User: An arginine on one of the target's helices meets a cluster of acidic side chains from my 68-residue minibinder. The target is a Deinococcus 4'-phosphopantetheinyl transferase N-terminal domain-containing protein.

Target sequence: MTSHPAQPGAADLDAALHDLRRHLRGWPVSSAICLSRQPSDLPDVPPPFPLPAHAPTHRHHDWHAGRRCAAHALHLLGHPDALLPLPRTPGGAPDWPAGTHGSLSHAGGLTVAAAARAPQRVGLDLEPLTGPAPDARRWRHVLTESAFKALWPLRPDPLDPTHFHAPPPPDPARTQGVADVHVLGWPGPLQVRWAHTHGFLLALTLLPAPPEAP

Starting binder: MKATILNEDRVRIDHEGKYFFLARDPNSTDEFPAFYPSYSKDGLDPPLEDMEKAVKKVLPNAEVIDKK

Predicted complex (target, then binder):
Amino acid sequence: MTSHPAQPGAADLDAALHDLRRHLRGWPVSSAICLSRQPSDLPDVPPPFPLPAHAPTHRHHDWHAGRRCAAHALHLLGHPDALLPLPRTPGGAPDWPAGTHGSLSHAGGLTVAAAARAPQRVGLDLEPLTGPAPDARRWRHVLTESAFKALWPLRPDPLDPTHFHAPPPPDPARTQGVADVHVLGWPGPLQVRWAHTHGFLLALTLLPAPPEAP
Amino acid sequence: MKATILNEDRVRIDHEGKYFFLARDPNSTDEFPAFYPSYSKDGLDPPLEDMEKAVKKVLPNAEVIDKK
């Protein structure tokens, strides 16, 4: 008699979550990351309304997790309404409170949010990997998405994502760092923080960059 | 509504004097690419179905999805 074997090859989402959370805590931003599915180790913050019943299951999970992560990121920022449900704009994006800016990303069963006080802007991107290190296409995608999301609110027209140029991927043994993304027509590069672990790549861009004490 | 391929990873949608950017889902394939709206500022993205029809005119095998 044999028990059913465990599902082979499943990503260890708990290990990924733990490591990505450690990286985020080391970055100068108010952020939260959680499993998209319940239960989560972050206290729940229900969304302000349910999605339509016909929406796919993963959309319901992302909707709930996104609002949970956004609320916790705002709480760490010190926002007075941080644990109240965050509404949607008419276009479906989070309606970040006045005086704040934020970014959300969902990928591979994880959800991450970051928030900053105006005039600082933030761009996040999180994607699963197909191997132990990012391939060049995924690397460019994630860094560009992060940088574009941060810059877009400052230059809504005619910002073109094809004008963003990420450097080549690092040596596969490097698991974190800062990359310079050049943007045609923008003075100086955007500094994109990145980390990869347990089959995920995470990037964060803050604009203007926070001051650093040498 | 008009879709313009900017490069292998980006499509621009022009609609009613406004524009919207779609990013290619890196988990999709070159043969069956998927795109998602990730850049709408303050915006009302057009319905995904309408954007997909426009994209299919220039990339017949493409789909437009809500990311994840």
């Amino acid at each position: 008699m044999t028990s059913h074997p465990a599902q082979p090859g499943a990503a260890d989402l708990d290990a990924a979550l733990h490591d990505l959370r450690r990286h985020l805590r080391g970055w100068p931003v108010s952020s939260a990351i959680c499993l998209s599915r319940q239960p989560s180790d972050l206290p729940d913050v229900p969304p302000p309304f349910p999605l339509p019943a016909h929406a796919p299951t993963h959309r319901h999970h992302d909707w709930h997790a996104g609002r949970r992560c956004a609320a916790h990121a705002l709480h760490l920022l010190g926002h007075p309404d941080a644990l109240l449900p965050l509404p949607r704009t008419p276009g479906g994006a989070p309606d970040w409170p006045a005086g704040t800016h934020g970014s959300l990303s969902h990928a591979g069963g994880l959800t991450v949010a970051a928030a900053a006080r105006a005039p600082q802007r933030v761009g996040l991107d999180l994607e699963p990997l197909t191997g132990p290190a990012p391939d060049a296409r995924r690397w460019r995608h994630v860094l560009t998405e992060s940088a574009f999301k941060a810059l877009w609110p400052l230059r809504p027209d005619p910002l073109d994502p094809t004008h963003f140029h990420a450097p080549p991927p690092p040596d596969p043994a490097r698991t974190q760092g800062v990359a310079d993304v050049h943007v045609l027509g923008w003075p100086g590069p955007l500094q994109v923080r990145w980390a990869h672990t347990h089959g995920f790549l995470l990037a964060l861009t803050l604009l203007p960059a926070p001051p650093e004490a040498p | 509504m008009k879709a313009t391929i900017l490069n292998e990873d980006r499509v621009r949608i022009d609609h009613e004097g406004k524009y919207f950017f779609l990013a290619r889902d890196p988990n999709s394939t070159d043969e069956f690419p998927a795109f998602y709206p990730s850049y709408s500022k303050d915006g009302l993205d057009p319905p995904l179905e309408d954007m997909e029809k426009a994209v299919k005119k220039v990339l017949p095998n493409a789909e437009v999805i809500d990311k994840k």

What surrounds that arginine?

Expert: Target R137 forms salt bridges with binder E8, D9 and D30, while binder R24 holds a like charge nearby. All structures and binding outcomes here are computer predictions, not measurements.

User: Call the best design so far the parent sequence. Would R10Y be a step backward from it?

Expert: No, predicted binding stands about still, so the parent sequence stays. On strand 2, binder R10 pairs with target E145 and rests against P161 and T162. Tyrosine keeps target P161 and reaches H141 as the pose shifts, so new packing may offset the lost salt bridge.

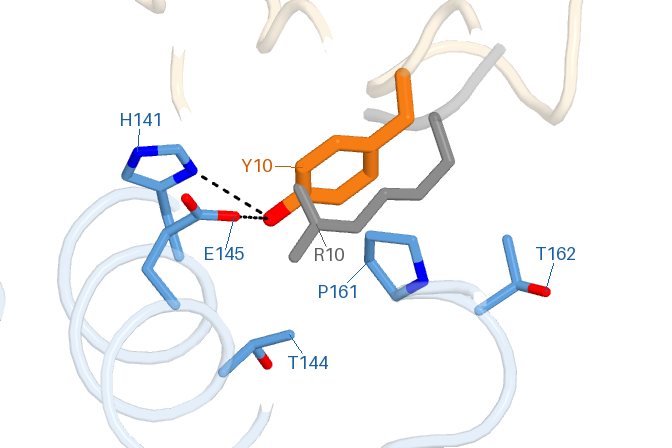
R10Y, with the old side chain gray, the new one orange, and target H141, E145, P161 and T162 blue. Dashes in these pictures mark polar contacts in a single prediction; a bond that most other predictions lack is treated as absent in the text.

User: True or false: with N7A and K67L, the binder falls behind the parent sequence.

Expert: True, it is predicted to bind far less well. Binder N7, on strand 1, touches target T162, and loop residue K67 pairs with target E127. The variant cannot be placed reliably, and neither substitution can be blamed alone.

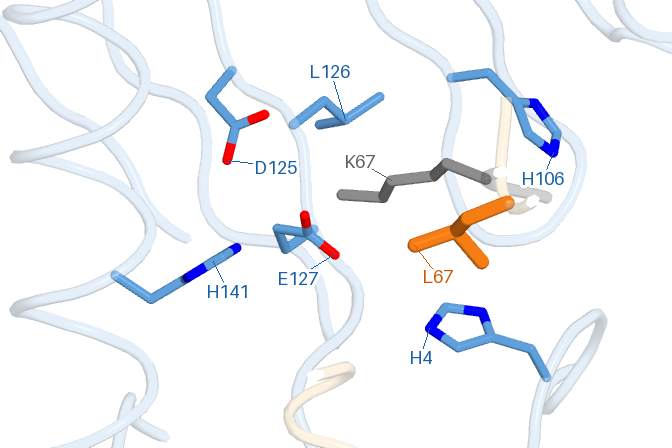
K67L near target H106, E127 and H141.

User: Does K68D sacrifice binding strength?

Expert: No, predicted strength improves greatly, and this becomes the parent sequence. The binder's last residue goes from grazing target H106 to resting against S105, while binder E8 loses its salt bridge to target R140. An acid may suit this arginine-rich site, though the contacts hardly explain so large a gain.

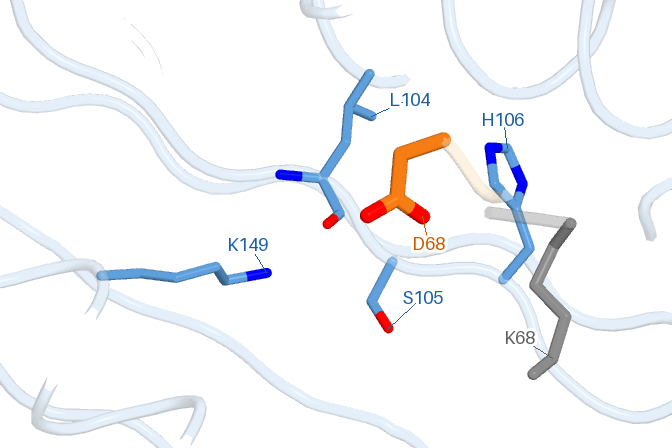
K68D near target S105, H106 and K149, with the old binder overlaid on the new pose.

User: Would ordering R10K with R24L give me a better binder?

Expert: No, a far worse one is predicted. Binder K10 keeps target P161 but loses arginine's links to T144, E145 and T162. On strand 3, L24 removes a like charge beside target R137 but scarcely reaches it. The two effects cannot be separated.

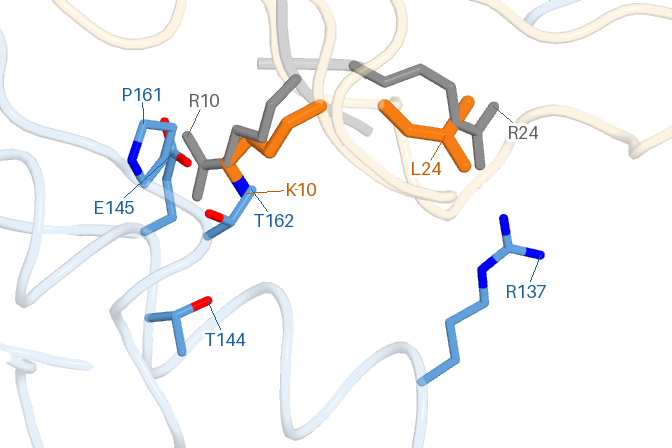
R10K and R24L with target R137, T144, E145 and P161.

User: Can the K41T variant out-bind the parent sequence?

Expert: No, it is predicted to fall far short. The binder's loop lysine only brushes target W152, and threonine makes no lasting contact. Binder N27 also leaves target P128, but these small changes leave the drop largely unexplained.

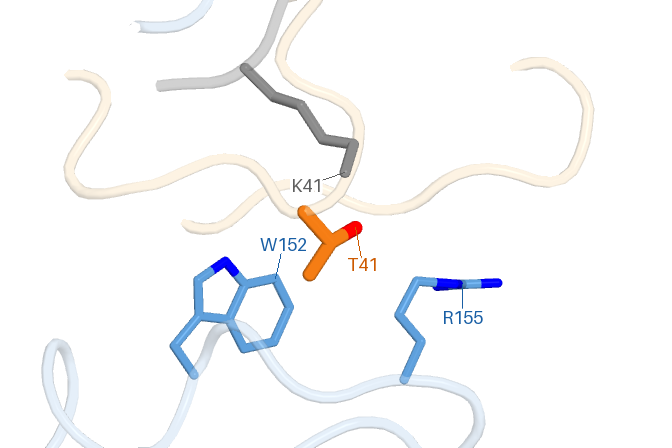
K41T near target W152 and R155, with the old binder overlaid on the new pose.

User: Would G43Y be a step backward?

Expert: Yes, modelled binding worsens. The binder's loop glycine skims target T89 and P90, and tyrosine merely skims P90 and G91. The ring adds little, and the loop may need glycine's flexibility.

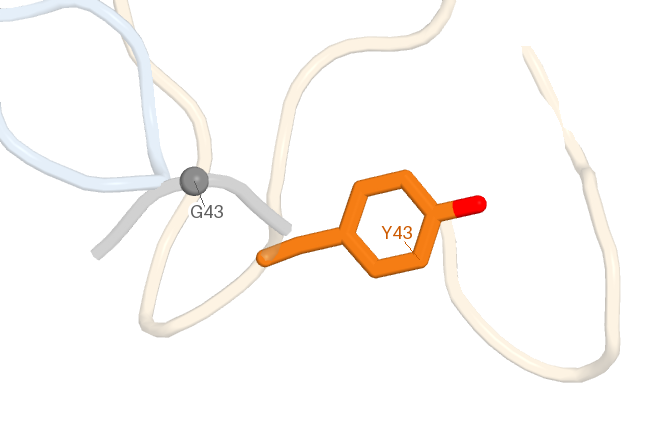
G43Y, with the old binder overlaid on the new pose.

User: True or false: with R24Y, the binder no longer matches the parent sequence.

Expert: True, computed binding is far weaker. Tyrosine lies against target R137 and removes the apparent repulsion, while binder R10 loses target T162. Both variants replacing R24 fare badly, so it may help organize the binder's nearby acids.

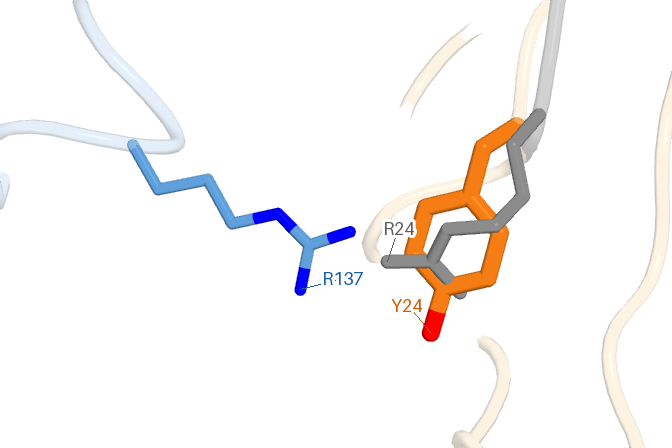
R24Y beside target R137.

User: Do D42A and L44P together sacrifice strength?

Expert: No, predicted strength improves, and both enter the parent sequence. Neither old loop residue has a steady contact, whereas A42 grazes target D157 and P44 sits against target P90. The pose shifts, with binder E8 regaining target R140 and binder Y19 and F21 leaving target W152. Removing an acid or stiffening the loop could help, but neither is tested alone.

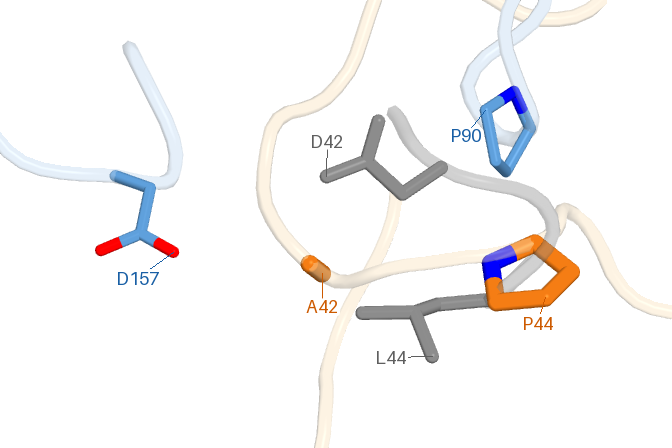
D42A and L44P near target P90 and D157, with the old binder overlaid on the new pose.

User: Would ordering D9E get me a better binder?

Expert: No, expect a far worse one. In its loop, binder D9 bridges target R137 and R140. Glutamate keeps only R137, and binder E8 loses its packing and backbone hydrogen bond there. Side-chain length apparently matters even with charge unchanged.

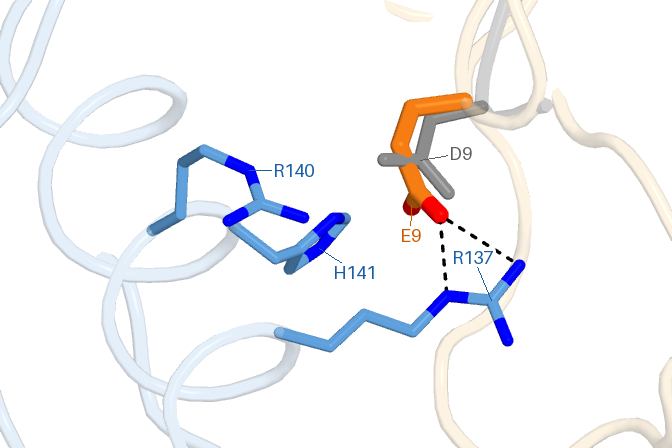
D9E with target R137, R140 and H141.

User: Can a variant with D30A and I65V out-bind the parent sequence?

Expert: No, it falls far short in the prediction, with no dependable placement. Alanine removes a loop acid that pairs with target R137, while binder I65, on strand 5, has no stable target contact. The lost salt bridge is a plausible cause, but valine could also disturb the fold.

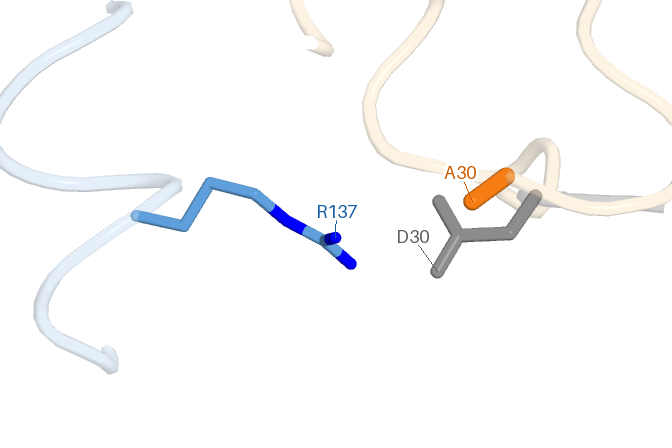
D30A beside target R137.

User: Is S38L a step backward?

Expert: No, it is a predicted step forward and joins the parent sequence. The binder's loop serine touches target F148, whereas leucine spans F148 and P161. Covering this nonpolar patch seems to outweigh the salt bridges that binder E8 and D9 lose with target R140.

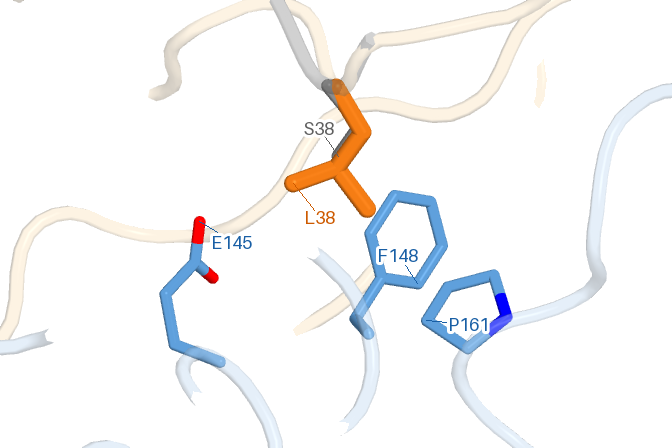
S38L with target E145, F148 and P161.

User: True or false: Y19E with F21N binds less well than the parent sequence.

Expert: True, predicted binding drops. On binder strand 3, E19 retains tyrosine's contact with target P158. F21 lies along the target loop from P158 to P161, but asparagine reaches only P161. Lost aromatic surface may be responsible, at either position.

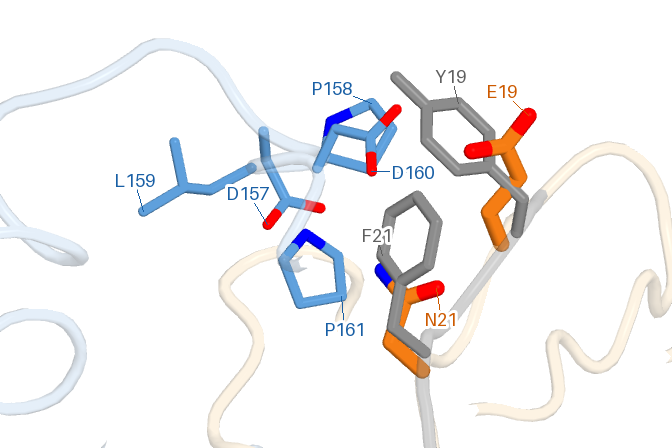
Y19E and F21N beside target D157 through P161.

User: Does F21K alone sacrifice strength?

Expert: Yes, a great deal of predicted strength, and no trustworthy pose emerges. A flexible, charged lysine probably cannot replace the ring lying against target P158 through P161.

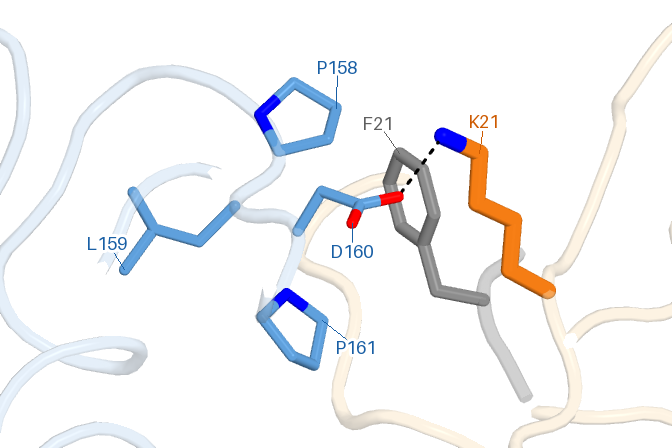
F21K beside target P158 through P161.

User: Would ordering K41G with D68R improve on what I have?

Expert: No, the binder is expected to be worse. In the current parent sequence, K41 lies against target W152 and P153, hydrogen bonding to the latter's backbone, and binder D68 pairs with target R67. Glycine only brushes target W152 and P156. Arginine reaches target G91 and G92 but sits near positively charged R88. Either substitution could account for the decline.

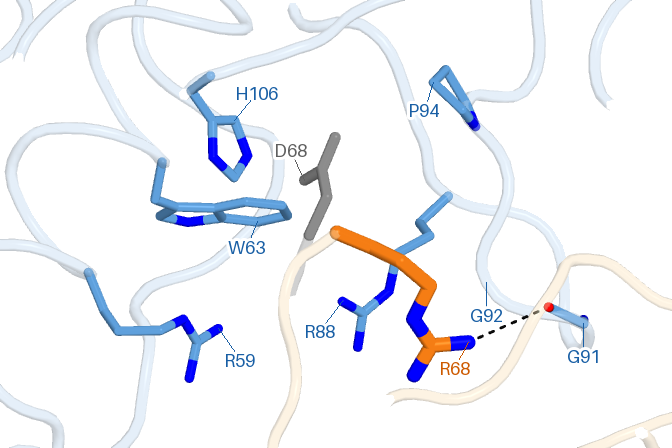
D68R with target R59, R88, G91 and G92.

User: Can Y36D out-bind the parent sequence?

Expert: No, its computed binding falls short. On strand 4, binder Y36 packs against target H141 and E145 and hydrogen bonds to E145. Aspartate holds neither, probably because it is short and shares the glutamate's charge.

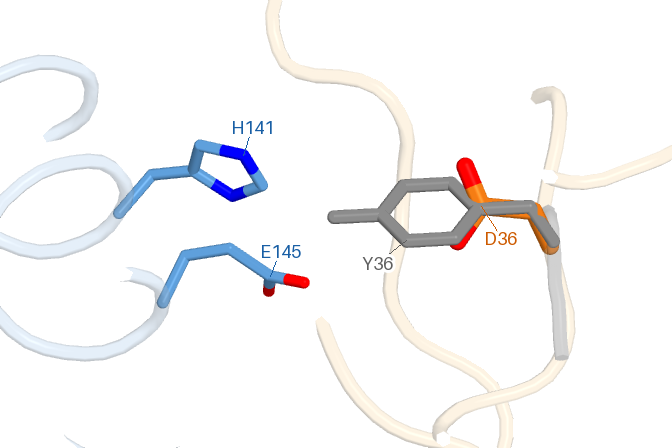
Y36D with target H141 and E145.

User: Would Y36F be a step backward?

Expert: No, predicted binding is about level, so the parent sequence keeps tyrosine. Phenylalanine loses the hydrogen bond but still rests against target H141 and E145, suggesting that the ring matters more than the hydroxyl.

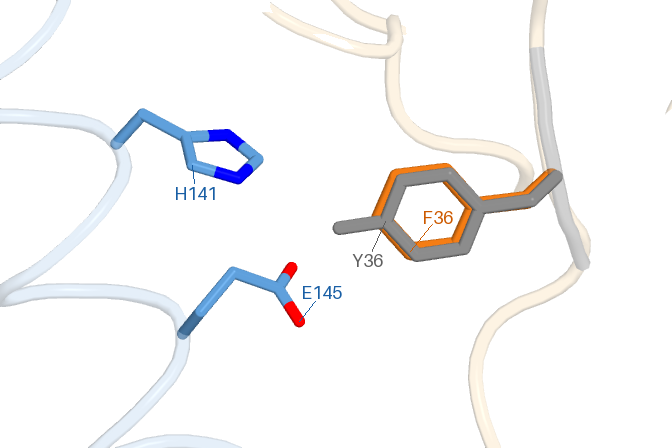
Y36F with target H141 and E145.

User: True or false: with F21D, the binder no longer binds as well as the parent sequence.

Expert: True, modelled binding is far weaker. Aspartate keeps only target P161 from the stretch that phenylalanine covers. As with asparagine and lysine, lost nonpolar packing is the likely cost, perhaps compounded here by repulsion from target D160.

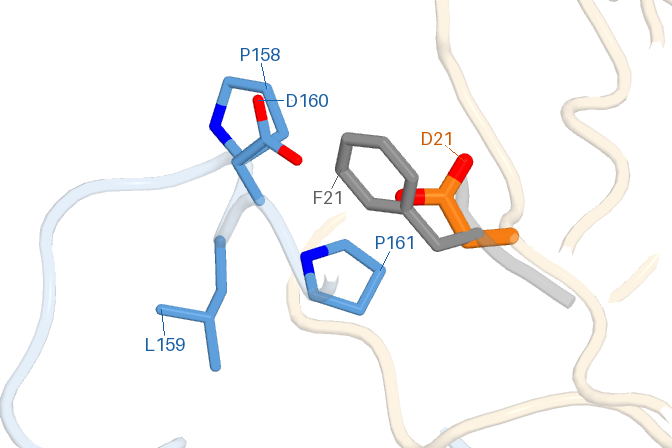
F21D beside target P158 through P161.

User: Which variant comes out best, and what does this target want?

Expert: The best carries S38L, D42A, L44P and K68D. It is predicted to bind far better than the start, with a confidently modelled interface.

Final sequence: MKATILNEDRVRIDHEGKYFFLARDPNSTDEFPAFYPLYSKAGPDPPLEDMEKAVKKVLPNAEVIDKD

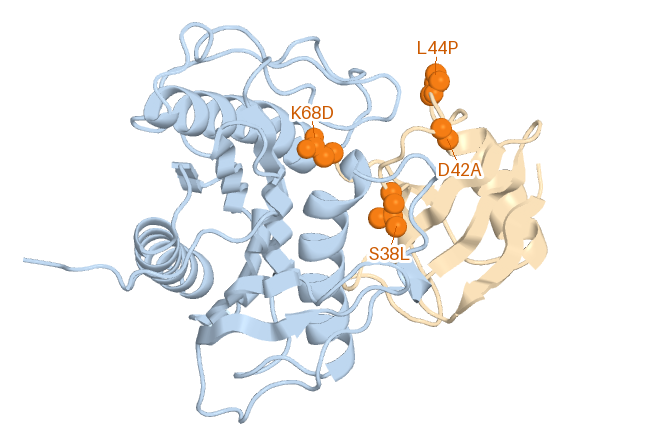
The final complex, with the target pale blue, the binder pale orange and side chains that differ from the start as orange spheres.

The predictions favor nonpolar packing from three binder positions: phenylalanine at 21 along target P158 through P161, leucine at 38 against target F148 and P161, and tyrosine or phenylalanine at 36 against target H141 and E145. Binder position 10 accepts arginine or, in the starting context, tyrosine.

Around these, they favor complementary charges: binder E8, D9 and D30 at target R137, binder D66 and D68 toward target R59, R88 and R67, and binder K67 at target E127. In the binder loop, they favor keeping K41 and G43, with A42 and P44 adopted as a pair.

They argue against polar or charged residues at binder position 21, aspartate at 36, a longer acid at 9, and replacing R24 merely because it sits near a like charge.